# Fitting a minibinder to a bacterial DUF458 protein

The target is a bacterial DUF458 domain-containing protein.

Target sequence: MGEGSCYHSPTLGRLSFQEVVDEILAMMAAAPEAPYEVVVGTDSQIYADEVDYVSAIVVHRVGRGGRYFWRREKDERPQSLRERIYREAWLSYETAEELIRALKDRGVSGFQLEIHVDIGRNGRTRDLVEEVVGMILGVGYRVRTKPEAYAASAVADRYT

Starting binder: MEEEKFDELADKLRKEIKKVYRDKKDVDYEEILNISLIIKAFKNFDKLSKEKKKKFIEDGKIIVRKLKDNPDISKVLKELTEIREKKFLKQ

The predicted pose of the binder on its target:
């Protein structure tokens, strides 16, 4: 992740990554006994020969409302399906790692984190998606795929 | 002491990967993801099955041989892999 990348919130507008972490901490401090789930995912869309990657962080109290934040990066070059899938996986993995590290540095570890791989599992992409999912599962992350994955695709559809 | 050295090298390698992502024009995301997952596995080494320990050590060696264009990454990954292989052989 680039240091100059910014996040967005529907209520707070433009945020740095540290400001996103501050908002998550404030949410958790307001109800410290509640169970929290954190979801990180990335999806891409192609239009006008550009690829637009949207990474989302969703934080909610289990059974209640939540907050979401997203970040966007574009690539003006054509990209193969394999490149897009691996880049989506990398962005989600790195975002999750950065978030976990930032929260741990602030003394917070009482949440569940899940990575969403929101890529269709049709015939041509199935083996590649399973490969990427297996790699991420292999290092101990929780992973969901379509149709249960939702975070990045809902945000990407809305803001692309 | 050996784990402290490992932690310092792993943190160094993670920073070098971020520089590649930020600074390089043509990033190989499959390679960067693989390196990052190897580091994660090596940090959690004692929790891995014997089979996974062998797999990630071999993956590290393969990637070190392929990283001709990034000696800062390849040198550190090699050291991390050697530390974990030495630990594995003593078990």
């Amino acid at each position: 992740m680039g240091e100059g990348s910014c996040y967005h919130s529907p209520t707070l507008g433009r945020l740095s990554f540290q400001e996103v972490v501050d908002e998550i901490l404030a949410m958790m401090a307001a109800a410290p006994e509640a169970p929290y789930e954190v979801v990180v995912g990335t999806d891409s869309q192609i239009y006008a020969d550009e690829v637009d990657y949207v990474s989302a962080i969703v934080v909610h109290r289990v059974g209640r409302g939540g907050r979401y934040f997203w970040r966007r990066e574009k690539d003006e070059r054509p990209q193969s399906l394999r490149e897009r899938i691996y880049r989506e996986a990398w962005l989600s993995y790195e975002t999750a790692e950065e978030l976990i590290r930032a929260l741990k540095d602030r003394g917070v570890s009482g949440f569940q984190l899940e990575i969403h791989v929101d890529i269709g599992r049709n015939g041509r992409t199935r083996d590649l998606v399973e490969e990427v999912v297996g790699m991420i599962l292999g290092v101990g992350y929780r992973v969901r795929t379509k149709p249960e994955a939702y975070a990045a695709s809902a945000v990407a559809d809305r803001y692309t | 002491m050996e784990e402290e050295k490992f932690d310092e090298l792993a943190d160094k390698l993670r920073k070098e990967i971020k520089k590649v992502y930020r600074d390089k024009k043509d990033v190989d995301y499959e390679e960067i993801l693989n390196i990052s997952l190897i580091i994660k596995a090596f940090k959690n080494f004692d929790k891995l099955s014997k089979e996974k320990k062998k797999k990630f050590i071999e993956d590290g060696k393969i990637i070190v041989r392929k990283l001709k264009d990034n000696p800062d990454i390849s040198k550190v990954l090699k050291e991390l892999t050697e530390i974990r292989e030495k630990k594995f052989l003593k078990q």

Every structure and binding effect here is a computed prediction, presumably a fair guess, but never measured.

## Design 1

The binder receives Arg22→Leu + Lys25→Leu + Tyr29→Arg. Arg22 grazes target Glu3, Lys25 makes a backbone hydrogen bond to target Arg77, and Tyr29 lies against target Tyr86, Arg87 and Trp90.

Predicted binding is much weaker, so the starting binder remains the parent sequence. Leu25 loses touch with the target. Arg29 pairs with target Asp75, but leaves the aromatic rings and puts positive charge beside target Arg87, probably a poor trade.

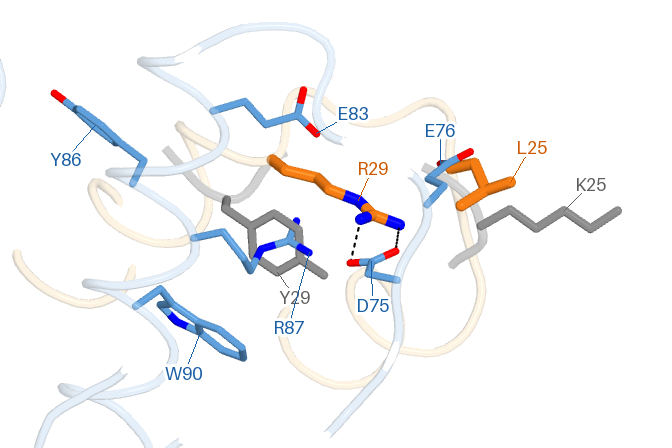
Tyr29→Arg and Lys25→Leu near target Asp75, Arg87 and Trp90, with old side chains gray, new ones orange and target residues blue. Throughout, dashed lines are the polar contacts of just the one model drawn; the text follows the consensus of the predictions, so the two can differ.

## Design 2

Next comes Ile17→Lys + Lys18→Gly + Leu33→Thr. Ile17 brushes target Trp90, Lys18 forms a salt bridge with target Glu98, and Leu33 nestles among target Tyr86, Trp90, Tyr93 and Met135.

The predicted effect is strongly negative. The binder cannot be placed reliably, so the reasons are guesses: threonine may be too small and polar for that hydrophobic patch, and glycine may loosen the first helix.

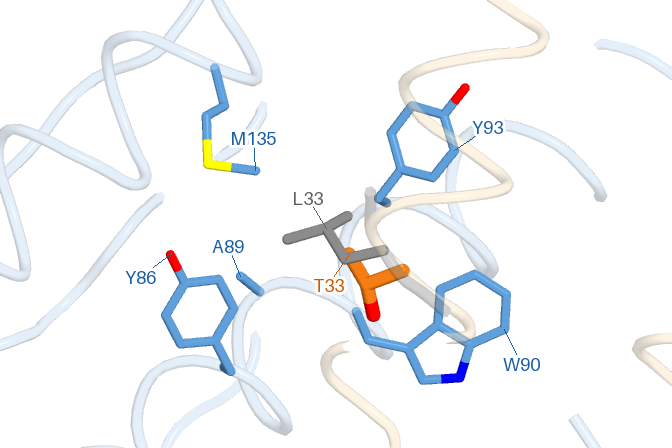
Leu33→Thr, overlaid on the parent's pose, among target Tyr86, Trp90, Tyr93 and Met135.

## Design 3

Leu33→Glu + Leu37→Gln changes successive turns of the binder's second helix. Leu33 occupies the aromatic patch, while Leu37 covers target Tyr93, Met135 and Val139.

Predicted binding falls sharply, and no dependable complex emerges. Burying a charge and an amide here would presumably strip them of water with little compensation.

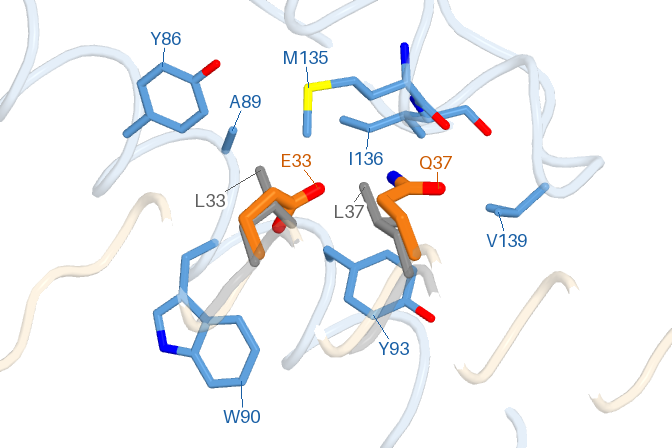
Leu33→Glu and Leu37→Gln, superposed on the parent's pose, beside target Trp90, Tyr93, Met135 and Val139.

## Design 4

The replacements are Ile17→Val + Tyr29→Ala + Ile38→Ser. Ile17 only skims target Trp90, and Ile38 has no lasting target contact. Tyr29 hydrogen-bonds to target Arg87 while leaning on the neighboring rings.

Predicted binding is stronger, and this becomes the parent sequence. Ala29 still meets target Tyr86 and Arg87 and adds a backbone hydrogen bond to target Glu83, while binder Val17 and Lys18 settle against target Trp90. Removing the bulky ring may let the helices seat better, though no single replacement can take the credit.

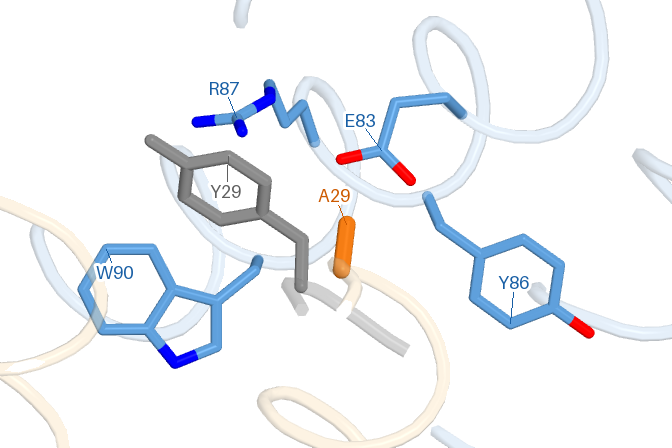
Tyr29→Ala beside target Glu83, Tyr86, Arg87 and Trp90.

## Design 5

This design carries Tyr21→Gln + Glu30→Met. Tyr21, on the first helix, hydrogen-bonds to target Glu73 and rests against target Arg87, Trp90 and Leu91. Glu30 pairs with target Arg82.

The result is far weaker predicted binding. Gln21 gives up target Glu73 and Leu91, and Met30 touches target Arg82 without balancing its charge. Either loss could matter.

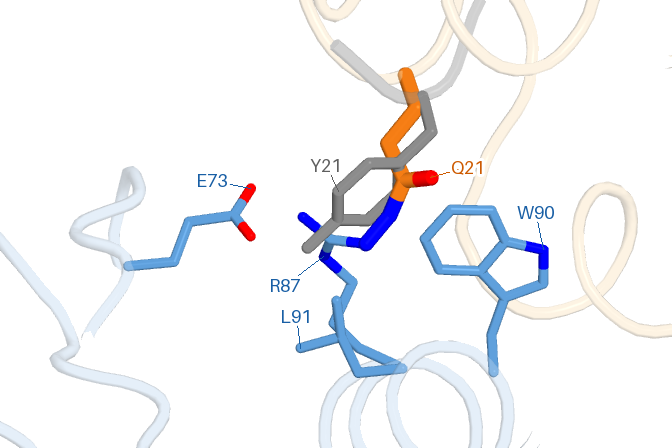
Tyr21→Gln among target Glu73, Arg87, Trp90 and Leu91.

## Design 6

Here the binder takes Lys18→Glu + Lys24→Ser + Phe56→Ile. Lys18 bridges to target Glu94 and Glu98, loop residue Lys24 pairs with target Asp75, and Phe56 reaches target Val139 from the third helix.

The predicted effect is large and negative. Those salt bridges disappear, Ile56 makes no lasting contact, and Glu18 sits near target Glu94, where repulsion probably adds to the cost.

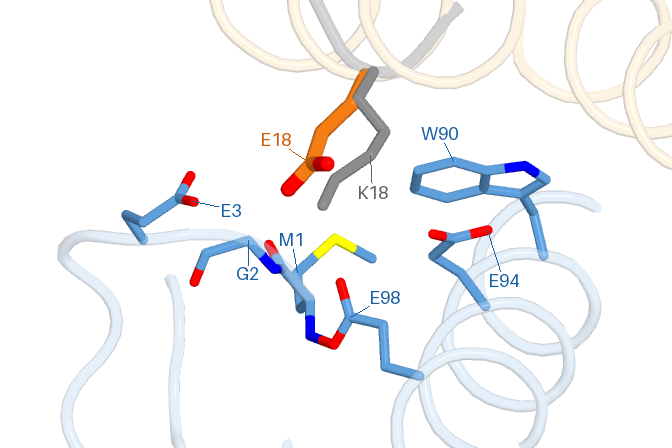
Lys18→Glu near target Trp90, Glu94 and Glu98.

## Design 7

Arg14→Tyr + Leu37→Phe introduces aromatic rings. Arg14 pairs with target Glu94 and lies alongside target Arg101; Leu37 contacts target Tyr93, Met135 and Val139.

Binding is predicted to be much weaker. Phe37 keeps the leucine's partners and adds target Ile136, but Tyr14 hardly reaches target Glu94. The lost salt bridge or crowding by the phenyl ring could be responsible.

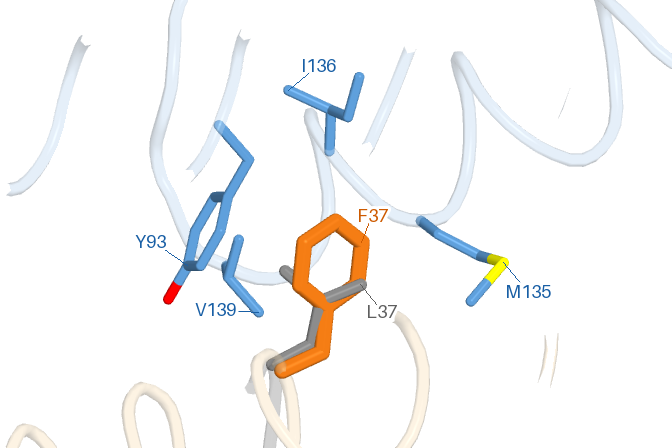
Leu37→Phe against target Tyr93, Met135, Ile136 and Val139.

## Design 8

Leu33→Val + Ala41→Trp alters the leucine lying on target Tyr86, Trp90 and Met135, and an alanine just within reach of target Val139.

Predicted binding weakens greatly, leaving the binder's placement uncertain. Valine is shorter than leucine and less comfortable in a helix, and tryptophan may not fit where alanine was.

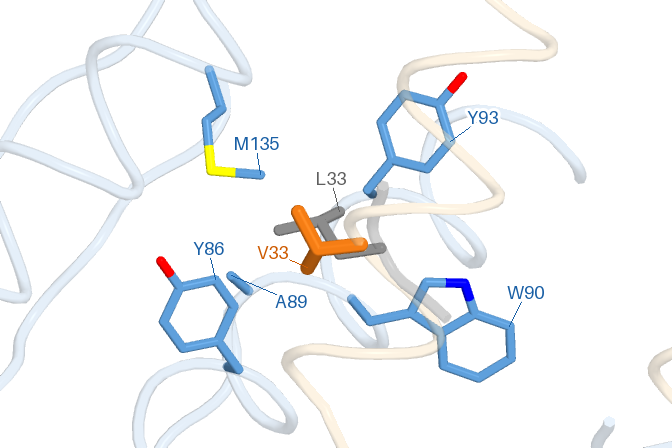
Leu33→Val, laid onto the parent's pose, near target Tyr86, Trp90 and Met135.

## Design 9

The next pair is Lys18→Tyr + Asn34→His. Lys18 engages target Glu94, Glu98, Trp90 and Met1, whereas Asn34 merely grazes target Met135.

The predicted effect is negative. His34 makes fuller contact with target Met135, but Tyr18 retains only target Met1. As with glycine and glutamate there, losing the positive charge is a plausible cause.

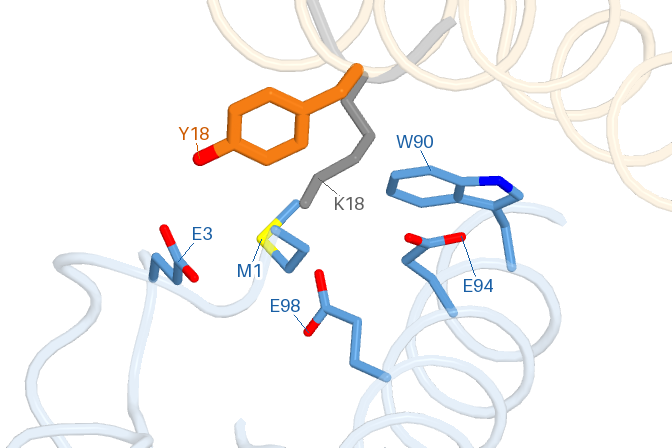
Lys18→Tyr near target Met1, Glu94 and Glu98.

## Design 10

Ala29→Tyr + Glu30→Met + Lys40→Tyr spans the second helix. Ala29 sits against target Tyr86 and Arg87, and Glu30 pairs with target Arg82. Lys40 runs along target Tyr93 and Val139 and bridges to target Glu97.

Predicted binding is far weaker, with no trustworthy arrangement to inspect. Neither salt bridge could survive these replacements, and the added rings may hinder seating.

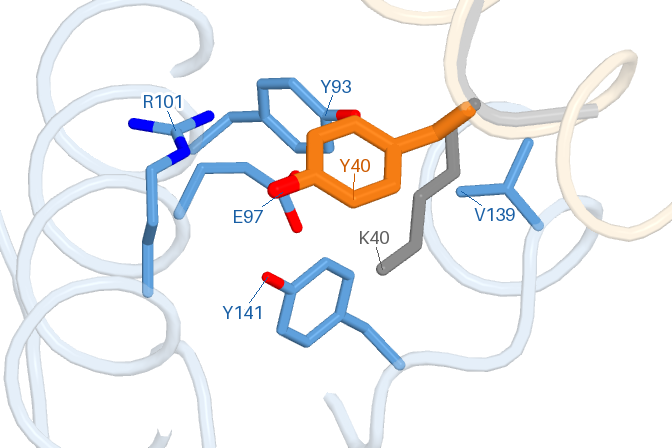
Lys40→Tyr, overlaid on the parent's pose, beside target Tyr93, Glu97 and Val139.

## Design 11

Asp28→Ser + Asn34→Lys changes a loop aspartate close to target Glu83 and the asparagine at the edge of target Met135.

The predicted effect is positive, and both replacements join the parent sequence. Ser28 only brushes target Glu83, Lys34 lies against target Met135, and binder Tyr21 gains a hydrogen bond to target Arg87. Relief of repulsion between the acids is a reasonable explanation, although the lysine may also contribute.

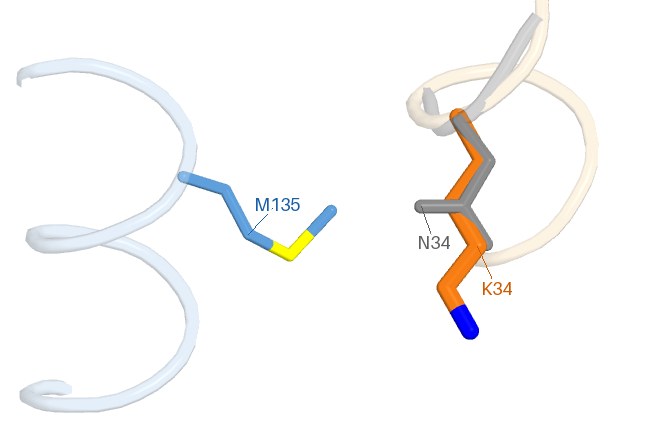
Asn34→Lys beside target Met135.

## Design 12

Ala29→Gly + Leu37→Ala + Lys40→Thr shortens side chains along the second helix. Ala29 meets target Tyr86 and Arg87, Leu37 covers target Tyr93, Met135 and Val139, and Lys40 pairs with target Glu97.

Predicted binding comes out weaker. Gly29 keeps only the backbone hydrogen bond, Ala37 scarcely reaches the target, and Thr40 exchanges the salt bridge for hydrogen bonds to target Tyr93 and Glu97. These apparently cannot repay the lost packing.

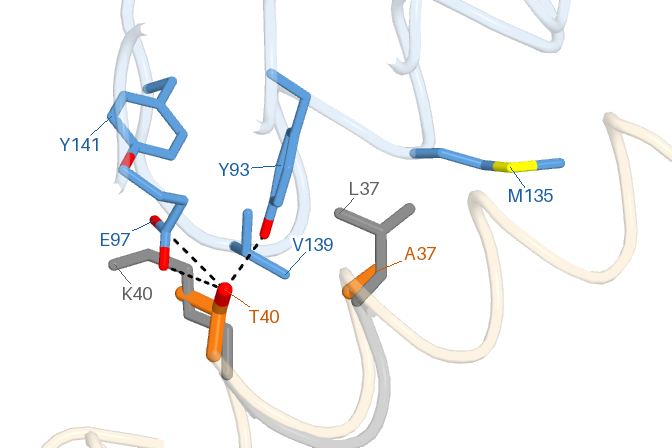
Lys40→Thr and Leu37→Ala near target Tyr93, Glu97, Met135 and Val139.

## Design 13

With Tyr21→Met + Ala29→His, the changes fall on the ring spanning target Glu73, Arg87, Trp90 and Leu91, and the alanine beside target Tyr86.

A strongly negative effect is predicted. His29 adds contacts with target Glu83 and Trp90, but Met21 holds only the latter, and binder Lys24 loses its salt bridge to target Asp75. Together with the glutamine result, this suggests that Tyr21's ring and hydroxyl are hard to replace.

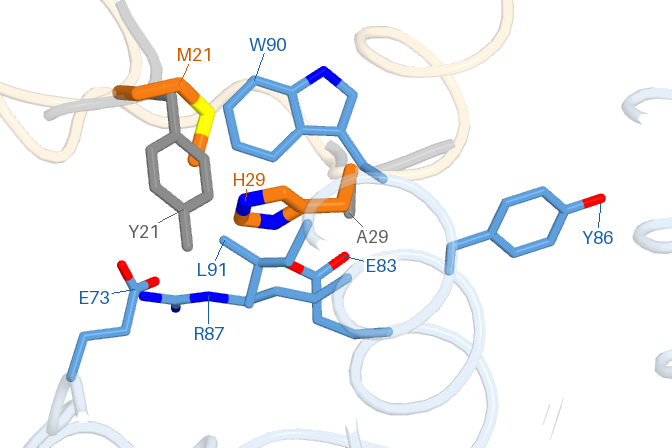
Ala29→His and Tyr21→Met among target Glu73, Glu83, Arg87 and Trp90.

## Design 14

The binder now takes Val17→Ile + Glu30→Trp + Lys34→Arg. Val17 lightly touches target Trp90, Glu30 pairs with target Arg82, and Lys34 rests on target Met135.

Predicted binding drops steeply, and the complex is too uncertain for contacts to explain why. Trp30 is the likeliest suspect, since it trades a salt bridge for bulk while the other replacements are conservative.

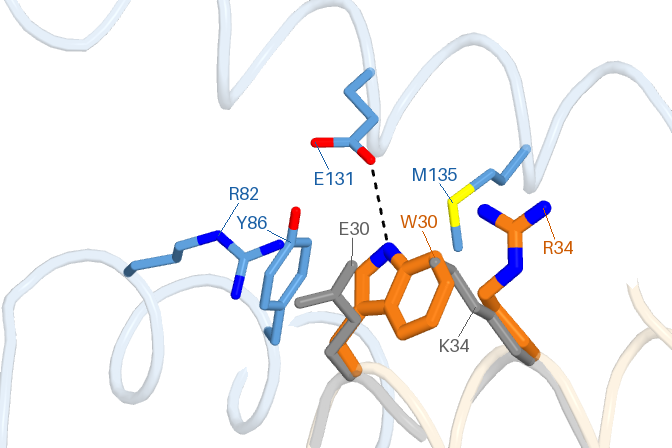
Glu30→Trp and Lys34→Arg, superposed on the parent's pose, near target Arg82, Tyr86, Glu131 and Met135.

## Design 15

Ala29→Glu + Leu33→Phe enlarges the alanine against target Tyr86 and Arg87 and the leucine in the aromatic patch.

Much weaker binding is predicted. Glu29 gains a salt bridge to target Arg87, and Phe33 reaches target Ala89 and Ile136 but leaves Tyr93. Binder Tyr21 also loses target Glu73, suggesting that the extra bulk shifts the binder.

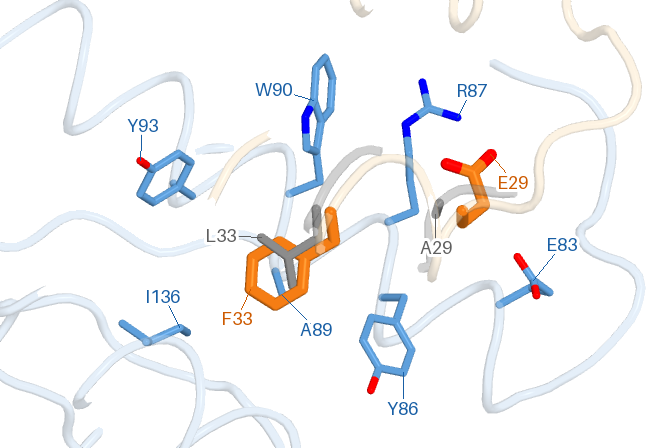
Leu33→Phe and Ala29→Glu among target Tyr86, Arg87, Trp90 and Ile136.

## What the target wants

Design 11 is the best overall, with far stronger predicted binding than the start. It carries Ile17→Val + Asp28→Ser + Tyr29→Ala + Asn34→Lys + Ile38→Ser.

Final binder: MEEEKFDELADKLRKEVKKVYRDKKDVSAEEILKISLSIKAFKNFDKLSKEKKKKFIEDGKIIVRKLKDNPDISKVLKELTEIREKKFLKQ

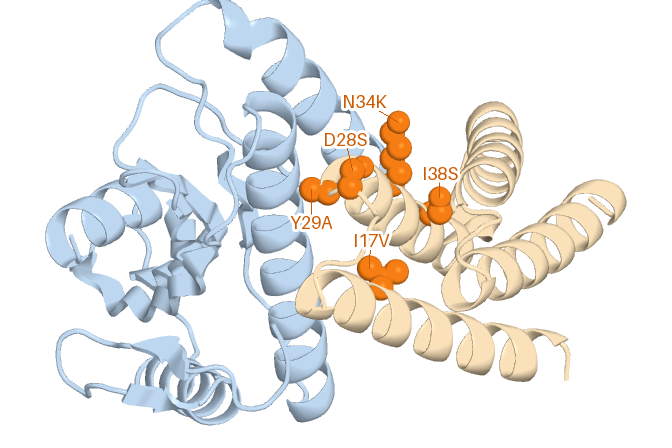
The final complex, with the target pale blue, the binder pale orange and side chains that differ from the start as orange spheres.

Because replacements always come in groups, preferences at single positions are inferences. The predictions favor leucines at binder positions 33 and 37, covering the hydrophobic surface of target Tyr86, Trp90, Tyr93, Met135 and Val139. They also favor tyrosine at 21, for both packing and hydrogen bonding, and a compact alanine at 29.

Around that core, they favor complementary charges: binder Lys18 with target Glu94 and Glu98, Lys24 with target Asp75, Glu30 with target Arg82, and Lys40 with target Glu97. A neutral residue at 28 together with lysine at 34 also appears helpful.

The changes to avoid are polar or undersized core residues, acids facing target acids, and extra bulk at 29, 33 or 37, where new contacts repeatedly accompany weaker predicted binding.